The target is the PDZ domain of the probable periplasmic serine endoprotease DegP-like from Chlamydia trachomatis serovar D.

Target sequence: IPTEDGVSALQKMGVRVQNITPEICKKLGLAADTRGILVVAVEAGSPAASAGVAPGQLILAVNRQRVASVEELNQVLKNSKGENVLLMVSQG

Starting minibinder sequence: SNPPVKPSDFDGIPEYHMLFKKPVTEKEARKVFDKTVAEMKADGFVVDARLRKMKNGYFRITIDTLN

Folding the sequences together gives this model.
């Protein structure tokens, strides 16, 4: 399952994400050139919910490094040795 | 390959959320908070940050950037 690599670490913290695609931009009314990672679900009571992460937010950076895709997010998380994940988000 | 973010990289006022992989003590949460704020200030951000203990025992770090 492609979502179980670096995204699995976020899933364990209660966050499900996907890449922004042109189809998502059309469906959600985003600008056509929007790049980023969309938060699609947050589990109640999870670390992510406790931190304030919410569906509909766009992840723009992880651990103070800019990311524009799930692939980049996975790479940053794979290289991280820390116990924590700092997410920078916008409301879209 | 990903450069550190800078205040000039964004037009809005982004929010920062710290996700703890496991429950931590207040001392550990304070250490993470202080380190994160210091690193953001070193990167040129002006921040308004707070640390809060939630009902479920997790800590929430909220960092608003002002520039």
């Amino acid at each position: 399952i492609p979502t179980e690599d670096g995204v699995s670490a976020l899933q364990k913290m209660g966050v499900r994400v996907q890449n922004i695609t042109p189809e998502i931009c059309k469906k959600l009314g985003l600008a056509a050139d929007t790049r980023g990672i969309l938060v699609v679900a947050v589990e109640a009571g999870s670390p992510a919910a406790s931190a304030g992460v919410a569906p509909g937010q766009l992840i723009l950076a992880v651990n103070r490094q800019r990311v524009a895709s799930v692939e980049e997010l996975n790479q940053v998380l794979k290289n991280s040795k820390g116990e924590n994940v700092l997410l920078m988000v916008s409301q879209g | 390959s990903n450069p550190p973010v800078k205040p000039s990289d964004f037009d809005g006022i982004p929010e920062y959320h710290m996700l703890f992989k496991k429950p931590v003590t207040e001392k550990e949460a304070r250490k993470v908070f202080d380190k994160t704020v210091a690193e953001m200030k070193a990167d040129g951000f002006v921040v308004d940050a707070r640390l809060r203990k939630m009902k479920n025992g997790y800590f929430r770090i909220t960092i608003d950037t002002l520039n």

All structures and binding effects described here are computed predictions, not laboratory measurements.

The first design makes the replacement Lys21Asn in a binder loop, where lysine lies against the target's Met13 and Glu83 and shares a backbone hydrogen bond with the latter. It ranks level with its parent, the starting sequence. Asparagine hydrogen-bonds to the target's Gly82 and Asn84 instead, apparently an even exchange, and is not carried forward.

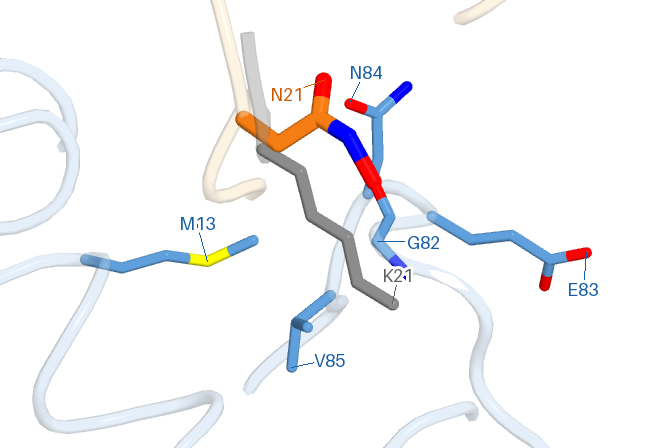
Lys21Asn near target Met13, Gly82, Glu83 and Asn84, with the old side chain gray, the new one orange and target residues blue. Throughout, dashed lines are the polar contacts of just the one model drawn; only those that persist from model to model count as bonds in the text.

Lys21Thr and Lys22Arg alter the same lysine and its neighbor, which only grazes target Glu83. Predicted binding is essentially unchanged. Thr21 makes only glancing contacts and Arg22 no lasting ones, suggesting that this loop's hold is dispensable.

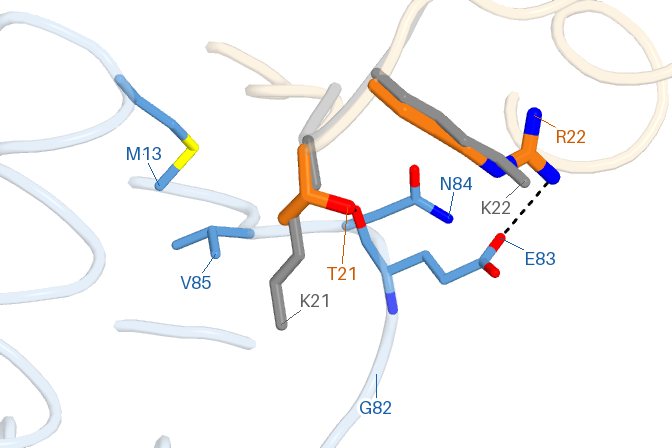
Lys21Thr and Lys22Arg beside target Met13, Gly82, Glu83 and Asn84.

Leu19Met lies in the binder's first strand, which pairs with a target strand. The leucine sits among target Met13, Ala48, Ala51 and Leu87. This design ranks alongside the parent. Methionine also reaches target Val53 and Val85, but the cost of ordering a flexible side chain may offset the extra hydrophobic contact.

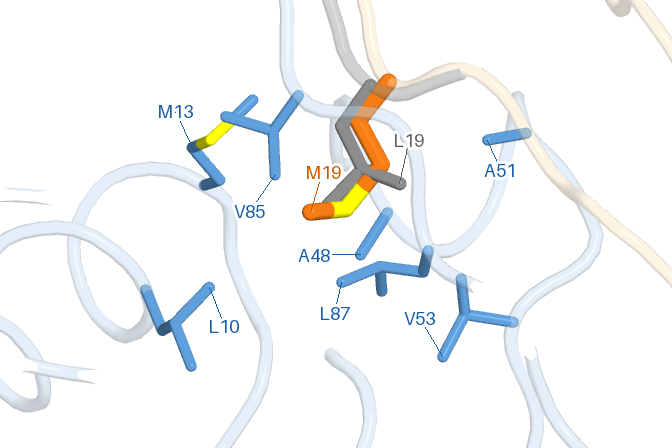
Leu19Met among target Met13, Ala48, Ala51, Val53, Val85 and Leu87.

Lys22Asn changes only the loop lysine that brushes target Glu83. The ranking holds steady. Asparagine forms a hydrogen bond to Glu83, which probably gains little at the rim of the interface, where water competes.

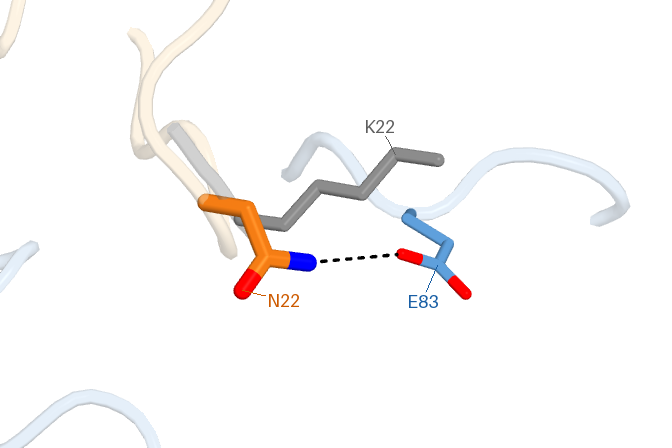
Lys22Asn next to target Glu83.

Val5Leu and Glu39Thr both adjoin target Arg64. The loop valine touches it and target Arg66 and bonds to the Arg64 backbone, while the helical glutamate forms a salt bridge with Arg64. The pair is predicted neither to strengthen nor to weaken binding. Both new residues still touch Arg64, but the backbone bond and salt bridge disappear, so neither seems essential.

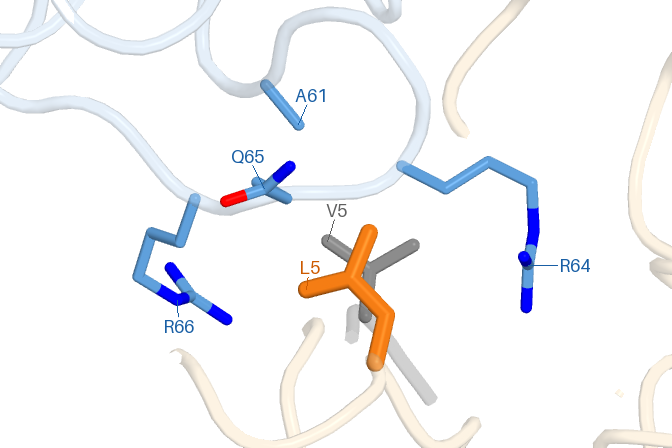
Val5Leu near target Ala61, Arg64, Gln65 and Arg66.

Phe20Tyr adds a hydroxyl to a first-strand ring that rests on target Asn84. The replacement is predicted to weaken binding. Tyrosine keeps that contact, while binder Glu39 loses its packing against target Arg64. The hydroxyl may be awkward to accommodate, but the contacts offer no clear explanation.

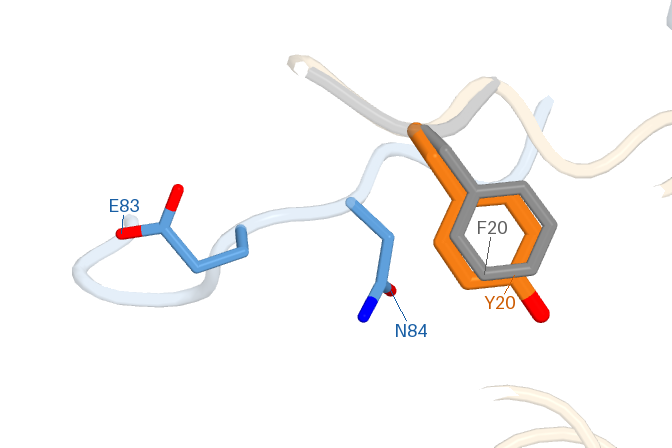
Phe20Tyr beside target Glu83 and Asn84.

Val32Lys puts a charge on the binder's first helix, where valine just skims target Asn84. No appreciable change in binding is predicted. Lysine is equally peripheral, and probably engages too little of the target to matter.

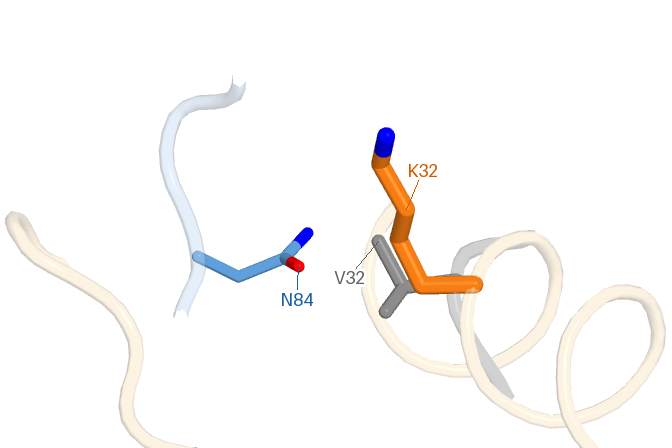
Val32Lys near target Asn84.

The next design combines His17Tyr and Asp43Asn. The first-strand histidine covers target Ala51, Gly52, Val53 and Val89 and hydrogen-bonds to the Ala51 backbone; the helical aspartate forms a salt bridge with target Arg64. The result ranks about even with the parent. Tyrosine covers the same surface without the Ala51 bond, and asparagine scarcely reaches Arg64. Coverage at position 17 may count for more than that bond.

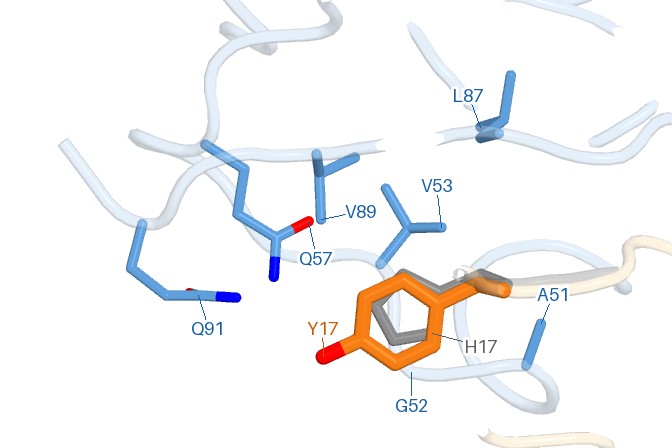
His17Tyr near target Ala51, Gly52, Val53, Leu87 and Val89.

Phe20Pro exchanges the ring lying on target Asn84 for proline. This design ranks worse. Its placement on the target is too uncertain for contacts to be read. Proline lacks a backbone amide hydrogen and restricts the chain, so it may distort the pairing strand as well as removing the aromatic ring.

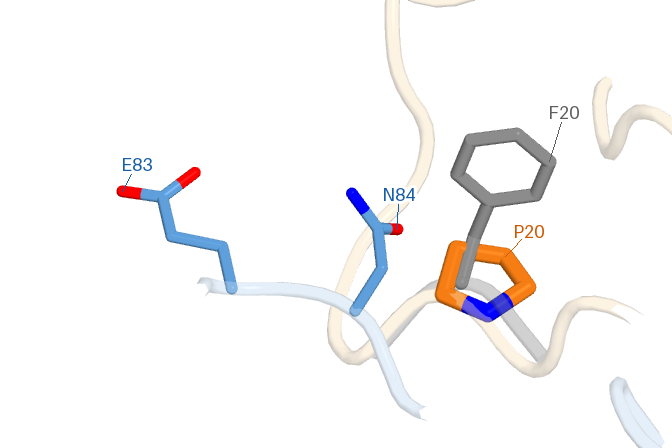
Phe20Pro with target Glu83 and Asn84.

With the starting sequence still the parent, Tyr58Trp enlarges a ring in the binder's third strand that leans on target Pro47 and Ser50. It is predicted to improve binding and becomes the new parent. Tryptophan touches the same helix residues, perhaps fitting them more closely. Contacts also shift elsewhere, with binder Phe10 reaching target Arg66 and binder Leu19 reaching target Val85, so the cause is uncertain.

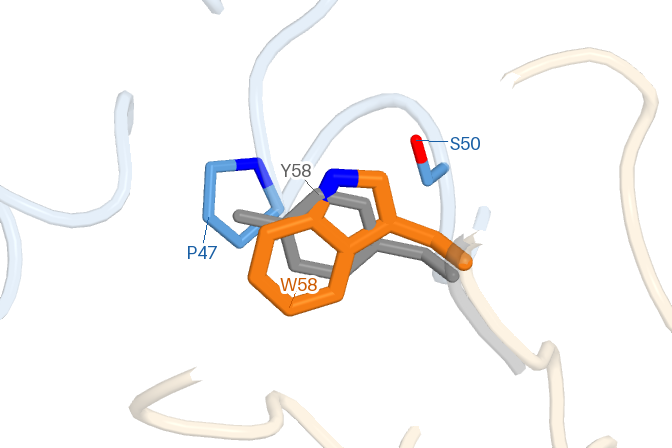
Tyr58Trp against target Pro47 and Ser50.

Met54Leu changes a second-strand residue in marginal contact with target Ser50. Predicted binding stays much the same, and methionine is retained. Leucine settles against Ser50, but a hydrophobic group probably gains little from meeting a small polar residue.

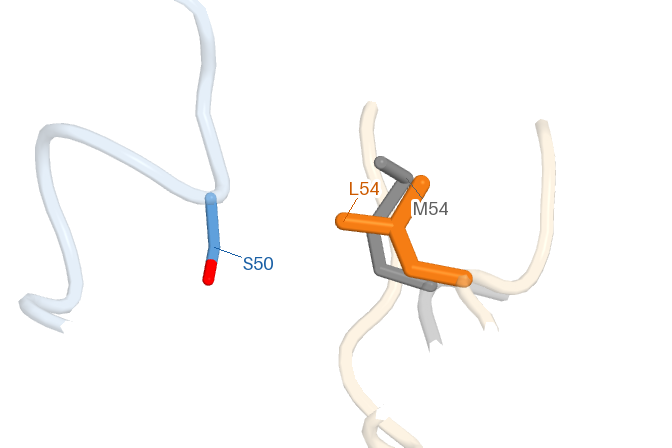
Met54Leu beside target Ser50.

Glu15Thr and Leu19Ile come together in the first strand. The glutamate touches target Val89, pairs with its backbone and hydrogen-bonds to target Gln91; the leucine occupies the hydrophobic pocket around target Met13 and Leu87. The design ranks better, and both replacements pass into the parent. Threonine keeps only the backbone bond, while isoleucine adds target Pro47 and Val53 and gives up its packing with Val85. Both residues are beta-branched, a shape that suits strands, so a steadier strand or a better pocket fit could be responsible. Neither can be credited alone.

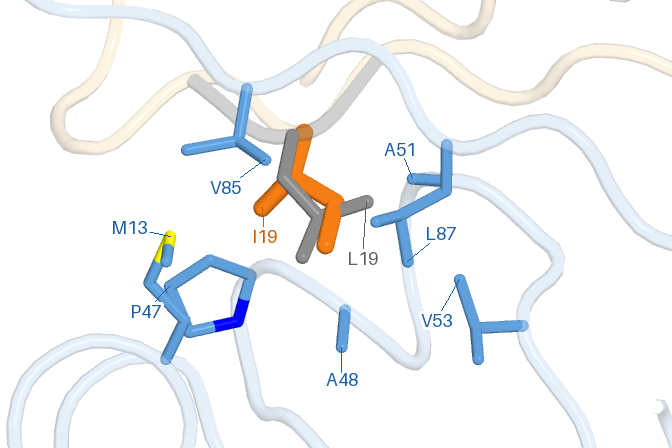
Leu19Ile among target Met13, Pro47, Ala48, Ala51, Val53 and Leu87.

His17Gly removes a side chain that, in this parent, lies over target Gly52 and Val53 and bonds to the backbone of Ala51 and Gly52. It is predicted to impair binding severely, and histidine stays. Only the backbone bond to target Leu87 survives. Glycine probably leaves the patch uncovered and loosens the strand as well.

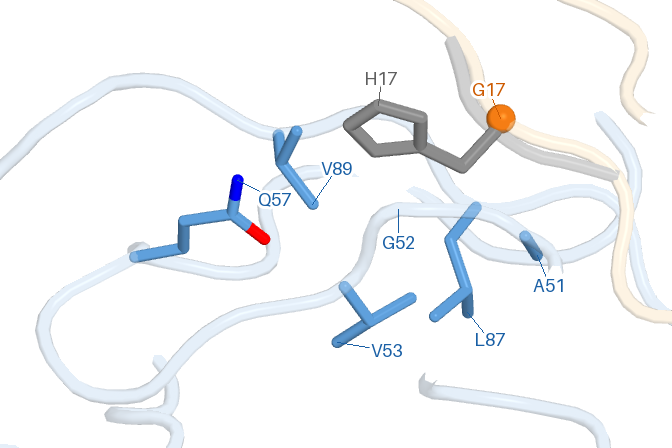
His17Gly near target Ala51, Gly52, Val53 and Leu87.

Tyr16Ala trims the adjacent strand residue, whose ring rests on target Leu86 and Met88. This design ranks far better and takes over as parent. Alanine still touches Leu86, while binder Met40 and Phe45 now meet Met88 and binder Val5 reaches target Ala61. The tyrosine seems to act as a wedge, and removing it may let the body of the binder close onto the target.

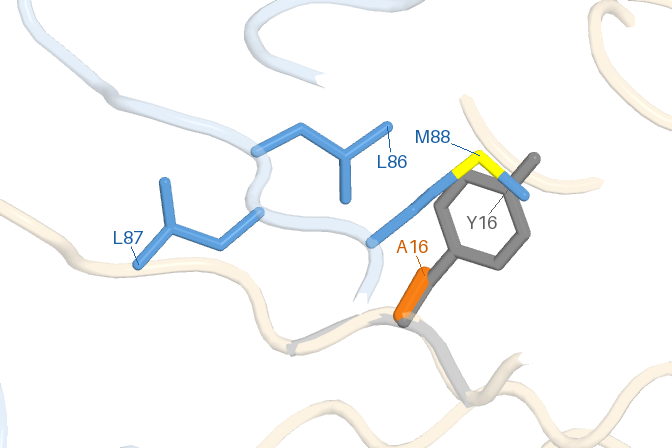
Tyr16Ala beside target Leu86, Leu87 and Met88.

Met18Ile and Trp58Ile replace a first-strand methionine on target Asn84 and Leu86 and the tryptophan on target Pro47 and Ser50. Together they leave the ranking about where it is, and neither is kept. Ile18 holds both its contacts, but Ile58 touches only Ser50. Binder Ala16 also loses Leu86, and binder Asn56 its hydrogen bond to Ser50. A strand-favoring Ile18 might offset these losses, or position 58 may not require a ring.

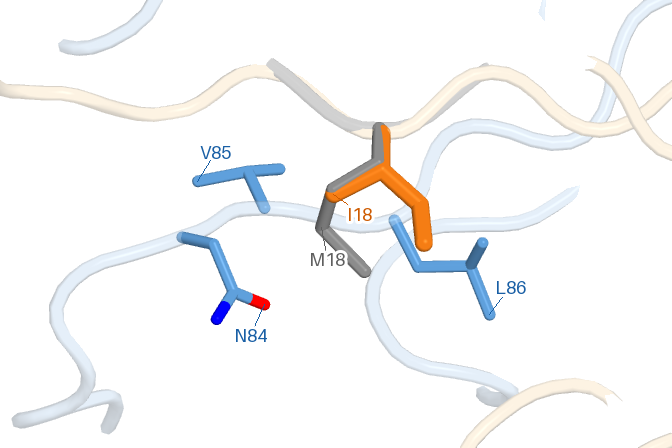
Met18Ile against target Asn84, Val85 and Leu86.

His17Arg replaces the histidine that covers target Gly52 and Val53 and bonds to the Ala51 backbone. Predicted binding is comparable, so the parent stands. Arginine preserves these interactions and adds a bond to the Gly52 backbone, consistent with a site that accepts various large side chains.

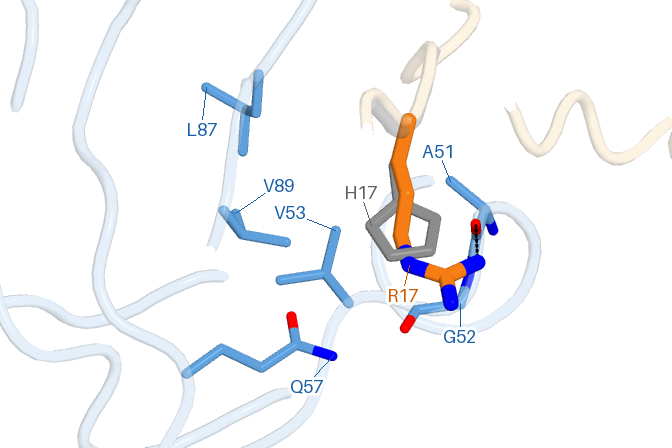
His17Arg near target Ala51, Gly52, Val53 and Leu87.

The best design overall carries Glu15Thr, Tyr16Ala, Leu19Ile and Tyr58Trp. It ranks far better than the start, and its interface is predicted with confidence.

Final sequence: SNPPVKPSDFDGIPTAHMIFKKPVTEKEARKVFDKTVAEMKADGFVVDARLRKMKNGWFRITIDTLN

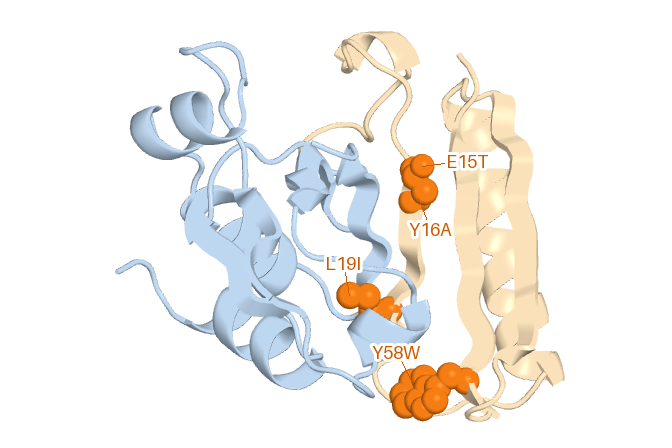
The final complex, with the target pale blue, the binder pale orange and the side chains that differ from the start as orange spheres.

For this target, the predictions favor a binder strand whose positions 15, 17 and 19 pair with the backbone of target Val89, Leu87 and Val85. Binder position 19 suits a hydrophobic side chain, with isoleucine ranking best in combination with Thr15. Position 17 needs enough bulk to cover target Gly52 and Val53, as histidine, arginine and apparently tyrosine do. Position 16 does best small, leaving room for binder Met40 and Phe45 to reach target Met88. Phenylalanine is preferred at binder position 20, and tryptophan over tyrosine at 58, against the target helix.

The predictions argue against glycine at 17, a bulky tyrosine at 16, and tyrosine or proline at 20. They are largely indifferent to the polar replacements tried at binder positions 21 and 22, and appear to tolerate losing either salt bridge to target Arg64.